The surface that the binder covered on the DUF6883 domain-containing protein from Methylobacterium centred on two strands and the short loop joining them. It offered aromatic and aliphatic side chains, a proline ring and backbone groups available for hydrogen bonds, with charged residues nearby. Every structure and binding outcome here came from computation, not from experiment.

Target sequence: MTDPDAWPSRFHVTPAKVTAYLLNPSHRDGAAKCRFLAAFGFTPGDPDALMEALLDHARRPNFRGFLPGYRAIKLYFEGPFAARAGVDPQVRTVWQVDDADPSRTARFITLKPLPRPRP

Starting minibinder sequence: SMIKKLKKWIKANEKFLKAGKKGKISKVSFKSADAIIELLDEAGGDDAEEEKALLERALKGASKKEKAKAVEIFRGMKKSAKKLLKQYLAAQ

Computed backbone of the complex, before any changes:
């Protein structure tokens, strides 16, 4: 599936991506995502729960491919997101490894809700 | 397949860059840029939205400075895409 040399050594979620973006109802681009995540039990009072769910989503069964970036590669994952409430929604998470980063850390970039499959 | 997507993207990107070298970016068709826009939409995030906006301005005849910036960004992205393509082909 993937070339071992291209797979990141670790995955990391910068806390600001959770506290200032995804769980911030006033963020210009994140407010709709904040409402989405709240419907599945993720609240600003427990940002670690969201960070853990993001890291759990970035696993090989959900991996869909690499995409090119500017002096970087991106990885995207699609699959069920471990909800704290309700049925697990389908989401895409996108992560990036910068070429210049010797630690080969994939940092979280964004989450996008996906429509449910129709029969 | 990812190989097919990367080949299509690289081809579109090379056409854009060739036009940039000739000062003819505004003559690149919207259809030939679709593969680049599609890949940026799949990648998402603030950086991809900024790159998409810059591409669209360059196609509409933006300033010389903005066109040069678009060329530099998409050249760096083509390098990454070619590296990825080689890795996918080697894994077959």
């Amino acid at each position: 599936m993937t070339d071992p040399d291209a797979w990141p050594s670790r995955f990391h979620v910068t806390p600001a991506k959770v506290t200032a973006y995804l769980l911030n109802p006033s963020h210009r681009d994140g407010a709709a995502k904040c409402r989405f995540l709240a419907a599945f039990g993720f609240t600003p009072g427990d940002p670690d729960a969201l960070m853990e769910a993001l890291l759990d989503h970035a696993r090989r069964p959900n991996f869909r491919g690499f995409l090119p970036g500017y002096r970087a590669i991106k990885l995207y994952f699609e699959g069920p997101f471990a909800a704290r409430a309700g049925v697990d929604p389908q989401v895409r998470t996108v992560w990036q490894v910068d070429d210049a980063d010797p630690s080969r850390t994939a940092r979280f970039i964004t989450l996008k809700p996906l429509p449910r499959p129709r029969p | 397949s990812m190989i097919k997507k990367l080949k299509k993207w690289i081809k579109a990107n090379e056409k854009f860059l060739k036009a940039g070298k000739k000062g003819k970016i505004s003559k690149v068709s919207f259809k030939s840029a679709d593969a680049i826009i599609e890949l940026l939409d799949e990648a998402g995030g603030d950086d991809a939205e900024e790159e998409k906006a810059l591409l669209e301005r360059a196609l509409k005849g933006a300033s010389k400075k903005e066109k040069a910036k678009a060329v530099e960004i998409f050249r760096g992205m083509k390098k990454s895409a070619k590296k990825l393509l080689k890795q996918y082909l080697a894994a077959q």

The binder's fourth helix lay along target residues Phe66 to Ile73, presenting Glu72, Met77, Ser80, Ala81, Leu84 and Tyr88. From its second helix, Leu39 met target Leu67 and Pro68, and Ala43 met target Lys74. A script made each mutant from the template, the best design up to that point.

Benchmarked against the starting template, Ile73Phe + Arg75Lys ranked about equally for predicted binding. In the fourth helix, Phe73 rested on target Tyr70, which isoleucine had only grazed, while position 75 made no lasting contact in either form. The extra aromatic packing brought no evident benefit, and the template stayed.

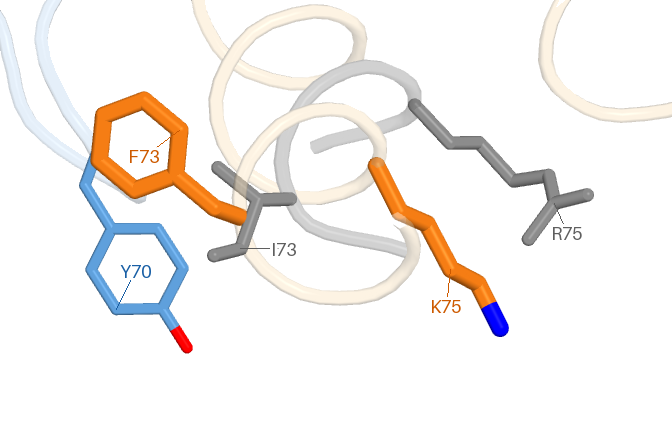
Ile73Phe + Arg75Lys with target Tyr70, showing old side chains in gray, new ones in orange and target residues in blue. Throughout, dashed lines are the polar contacts of just the one model drawn; some don't hold up in repeat predictions, and the text doesn't count them.

Should Lys5Met + Gly44Thr be made, the prediction ran, recognition of the target would deteriorate. Binder Lys5 had brushed target Tyr76, and loop residue Gly44 had skimmed target Lys74, Ile109 and Thr110. The mutant could not be placed reliably, so a need for glycine's flexibility remained conjecture.

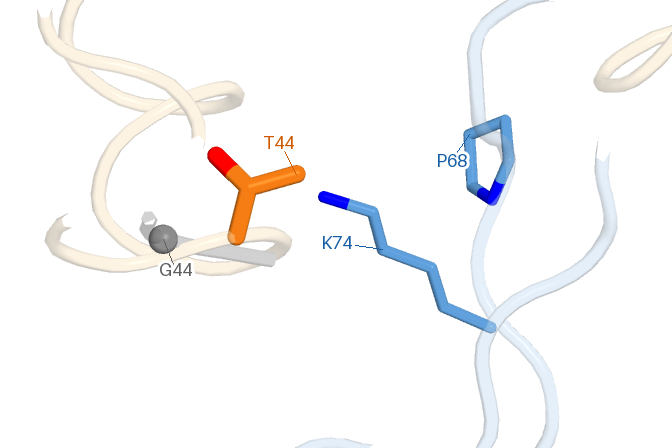
Gly44Thr with target Pro68 and Lys74.

With Glu42Asp + Glu72Leu, the binder was predicted to grip about as well as before, and the template was retained. Asp42, in the second helix, gained a salt bridge and a backbone hydrogen bond to target Arg92. Binder Leu72 gave up glutamate's hydrogen bond to target Tyr70 and its salt bridge to Arg71. Gain and loss may have cancelled.

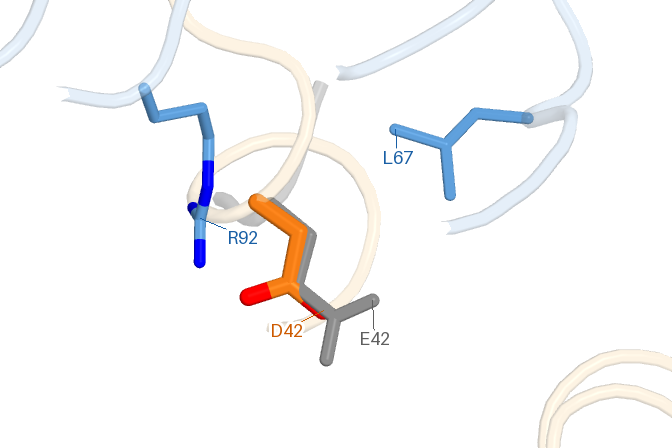
Glu42Asp with target Leu67 and Arg92.

The binder was changed by Lys5Arg + Ala48Gln + Glu51Asn. What followed for modelled binding was severe impairment. The original residues, in the first and third helices, had only fringed target Tyr76, Lys74 and Tyr70, respectively. No dependable complex emerged, and such light contacts did not explain the drop.

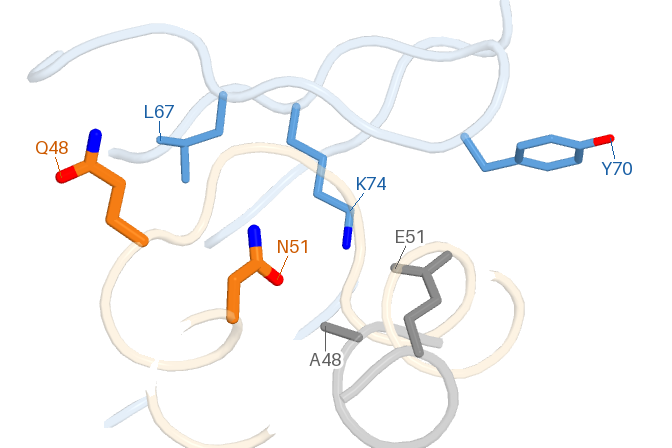
Ala48Gln + Glu51Asn laid onto the template's pose, with target Leu67, Tyr70 and Lys74.

Set against the template, Met77Tyr + Gln87Leu ranked far higher for computed binding and replaced it. Binder Met77 had covered target Gly69 and Tyr70, and tyrosine extended that coverage to Pro68. A flat ring plausibly suited the proline and the exposed backbone at glycine. Farther along the fourth helix, Leu87 kept glutamine's contact with target Asp3 and added the nonpolar Met1. Neither change was tested alone, so the credit belonged to the pair.

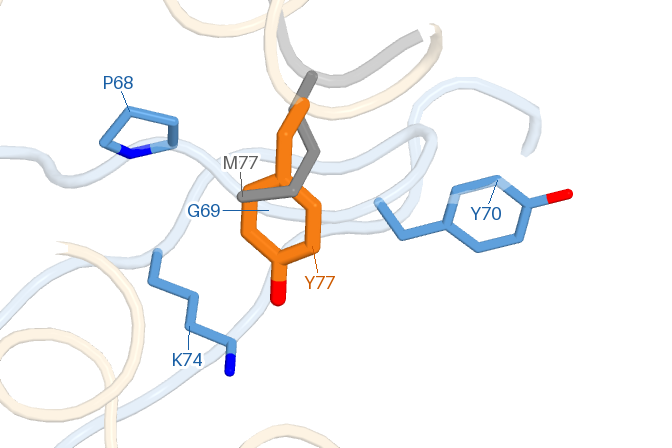
Met77Tyr with target Pro68, Gly69, Tyr70 and Lys74.

Were Glu49Lys + Lys83Arg introduced, recognition was expected to continue essentially unaltered. Binder Lys49 just reached target Asp29 from the third helix, where glutamate had had no partner. Binder Arg83 exchanged lysine's salt bridge with target Asp99 for glancing contacts with Asp5, Ala6 and Ile73. The bridge seemed dispensable in this setting, and the template stood.

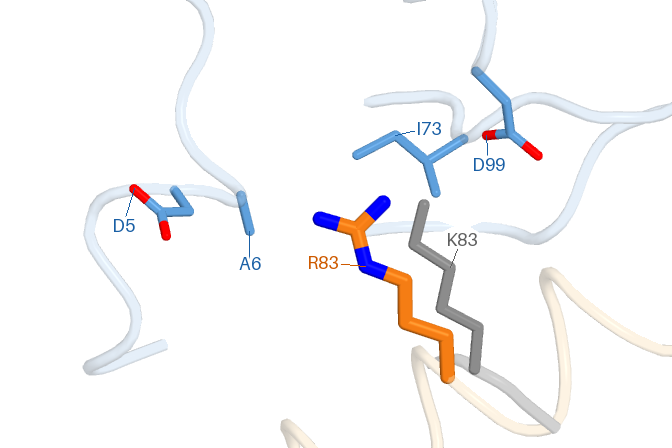
Lys83Arg with target Asp5, Ala6, Ile73 and Asp99.

With Asn13Phe + Ala70Leu + Lys83Arg, the modelled binder gripped better and became the template. This time Arg83 preserved the salt bridge to target Asp99. Binder positions 13 and 70 had no stable target contact before or after, but Leu39 and Tyr88 recovered packing that the previous template had lost, on target Leu67 and Phe66 respectively. The larger nonpolar residues may have steadied the first and fourth helices, though the contacts singled out no cause.

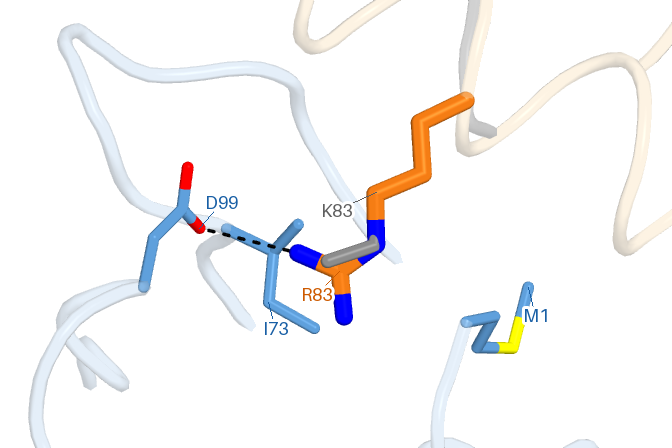
Lys83Arg with target Met1, Ile73 and Asp99.

The new template received Lys15Asn + Ala43Gln + Tyr77Glu, and a large loss of predicted binding followed. Binder Lys15 had been outside the interface, whereas Ala43 had sat against target Lys74 and Tyr77 across Pro68 to Tyr70. The mutant had no trustworthy placement. Crowding at 43, or a carboxylate where the ring had lain, could have been responsible.

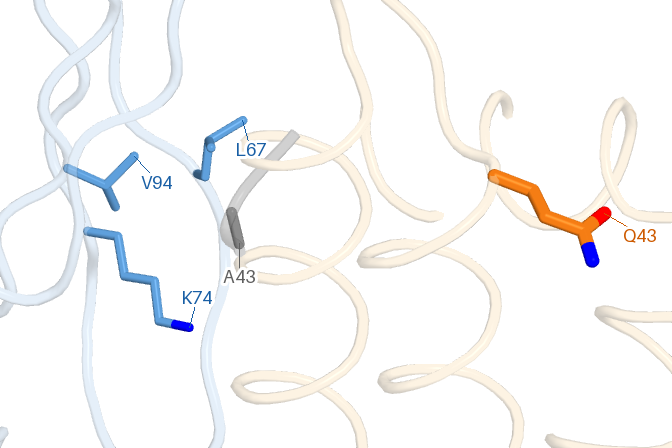
Ala43Gln laid onto the template's pose, with target Leu67, Lys74 and Val94.

Compared with the template, Ala43Thr + Gly45Arg + Arg83Glu ranked far lower for predicted binding. Binder Thr43 added packing on target Leu67 and a backbone hydrogen bond to Lys74, and the binder's loop gained a salt bridge from Arg45 to target Asp29. However, Glu83 lost the bridge to target Asp99, whose charge it now shared. Binder Leu39 also left target Leu67, and binder Glu42 lost its backbone hydrogen bond to target Arg92. The new contacts apparently could not compensate.

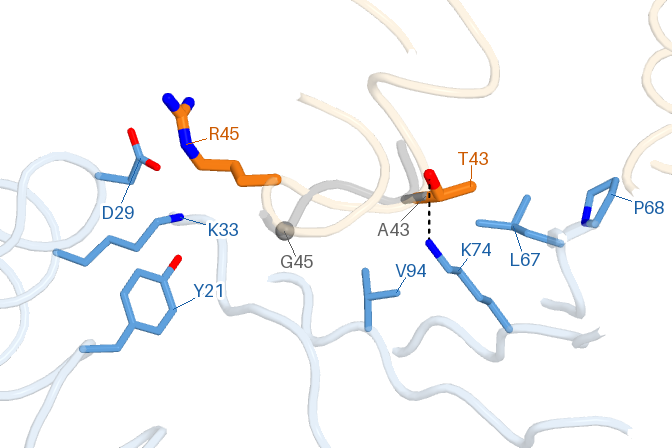
Ala43Thr + Gly45Arg with target residues including Asp29, Leu67 and Lys74.

If Leu39Lys + Tyr77Gln + Leu84Gln were made, recognition was predicted to deteriorate sharply. All three original side chains had converged on target Pro68, with Leu84 also meeting target Phe66, Leu67 and Ile73. No reliable pose was found, probably because polar replacements stripped the interface of its nonpolar centre.

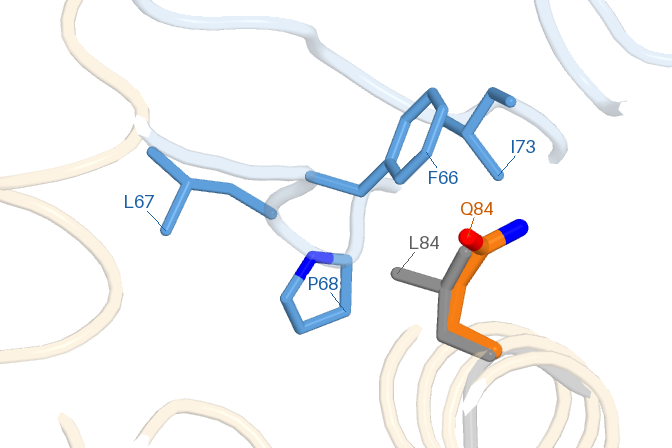
Leu84Gln laid onto the template's pose, with target Phe66, Leu67, Pro68 and Ile73.

With Gly45His + Ser80Phe + Leu84Met, the computed grip was far worse. The small binder Ser80 had fitted against target Pro68 while hydrogen bonding to the backbone of Gly69 and Ala72. Phenylalanine lacked the hydroxyl and was probably too bulky for that space. The binder adopted a different pose, with His45 on target Lys74 and Val94, Phe80 on target Leu67, Tyr76 and Arg92, and Met84 on that same arginine.

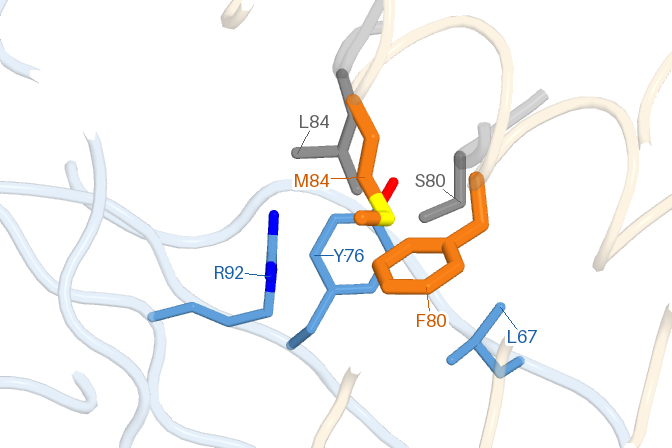
Ser80Phe + Leu84Met with target Leu67, Tyr76 and Arg92, the template laid onto the new pose.

The binder was altered by Gly45Gln + Tyr77Ile, and predicted binding fell steeply. The pose shifted, neither new residue held a target contact, and binder Leu39 and Ala43 came away from target Leu67 and Lys74. Branched isoleucine may have been a poor substitute for tyrosine's broad face, although the loop change could also have contributed.

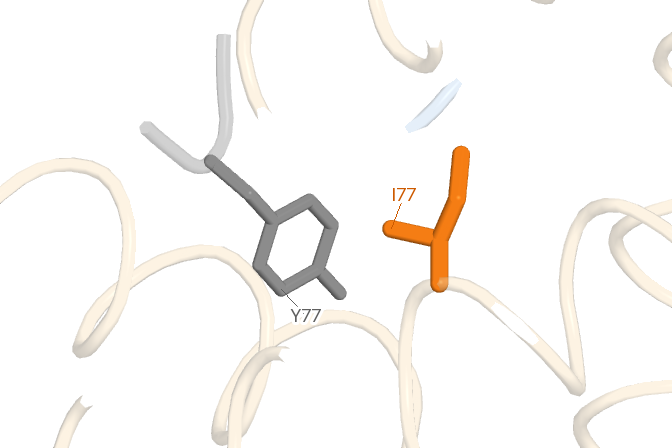
Tyr77Ile with the template laid onto the new pose and no target residue near enough to draw.

Benchmarked against the template, Ala43Val + Gly44Tyr + Leu84Asp ranked far lower for modelled binding. In a different pose, binder Asp84 paired with target Arg92 and Lys112, close to the like-charged Glu78. Binder Val43 only grazed target Lys112, and Tyr44 found no steady partner. The cost of burying a charge on leucine's former nonpolar patch may have driven the rearrangement.

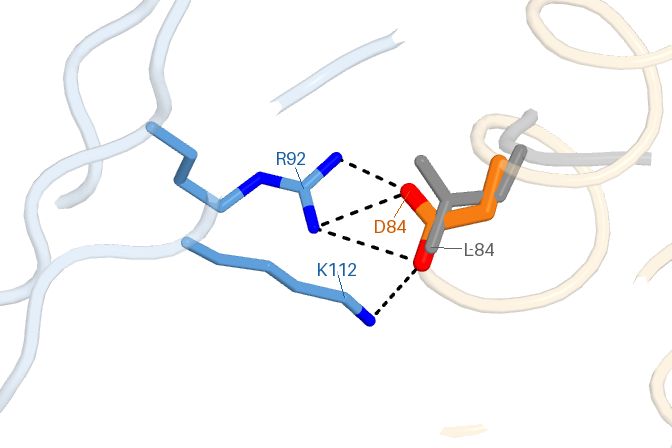
Leu84Asp with target Arg92 and Lys112, the template laid onto the new pose.

Should Leu39Phe + Tyr88Ser be made, the forecast was much poorer recognition. Binder Phe39 kept target Pro68 but lost Leu67. Near the end of the fourth helix, Ser88 lost both tyrosine's packing on target Phe66 and its hydrogen bond to that residue's backbone, presumably for lack of reach. Binder Tyr77 also slipped off target Pro68.

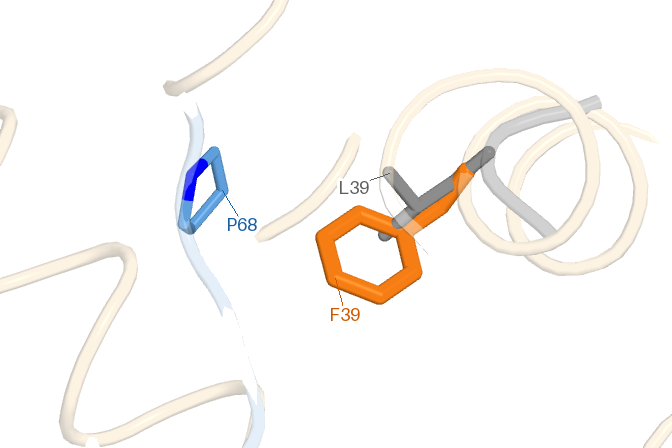
Leu39Phe with target Pro68, the template laid onto the new pose.

Carrying Leu39Phe + Gly44Glu + Leu87Val, the binder was expected to grip far less well. Phe39 again missed target Leu67, and the shorter Val87 met target Asp3 instead of Met1 and Ala6, leucine's partners in this template. Binder Glu44 formed salt bridges with target Arg92 and Lys112, but these apparently did not repay the lost packing or loop flexibility.

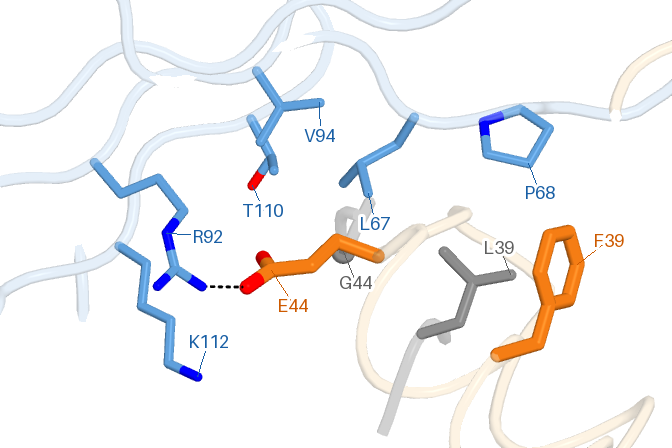
Gly44Glu + Leu39Phe with target residues including Leu67, Pro68, Arg92 and Lys112.

The binder was changed by Gly45Gln + Leu87Ile, and the computed result was impaired binding. Gln45 skimmed target Thr110, where glycine had also brushed Ile109. Like valine, Ile87 traded target Met1 and Ala6 for Asp3, and binder Glu72 again lost its packing on target Tyr70. Branching next to the backbone may have suited position 87 poorly, though its effect was not separated from the loss of glycine.

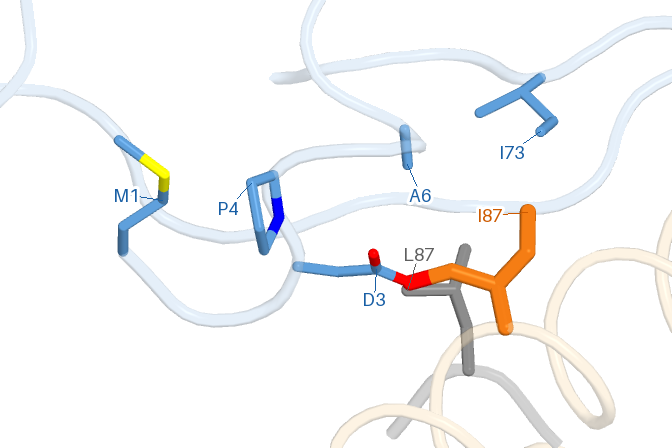
Leu87Ile with target Met1, Asp3, Pro4, Ala6 and Ile73.

The best design overall carried Asn13Phe + Ala70Leu + Met77Tyr + Lys83Arg + Gln87Leu. Its interface was confidently modelled, and its predicted binding far surpassed that of the start.

Final sequence: SMIKKLKKWIKAFEKFLKAGKKGKISKVSFKSADAIIELLDEAGGDDAEEEKALLERALKGASKKEKAKLVEIFRGYKKSAKRLLKLYLAAQ

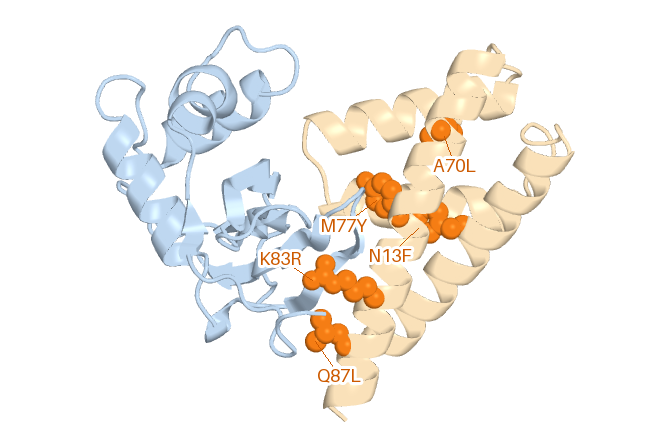
The final complex, with the target in pale blue, the binder in pale orange and side chains that differ from the start as orange spheres.

The predictions favored close nonpolar coverage of target Phe66 to Tyr70, especially Pro68. On the binder, that meant leucines at 39 and 84, tyrosine's broad ring at 77, a small hydrogen-bonding serine at 80, and a tyrosine at 88 long enough to reach the target backbone. At the edges, they favored Leu87 against target Met1 and Ala6, a positive residue at 83 near target Asp99, and a compact Ala43 followed by two loop glycines. Binder Phe13 and Leu70 may have given indirect support.

Because changes always came in groups, each positional preference remained an inference. The predictions argued against charged or amide side chains in the nonpolar centre, bulk at binder positions 43 to 45 or 80, phenylalanine at 39, serine at 88, and branching next to the backbone at 77 or 87. New salt bridges never rescued a mutant that had lost its grip on that centre through changes at 39 or 84.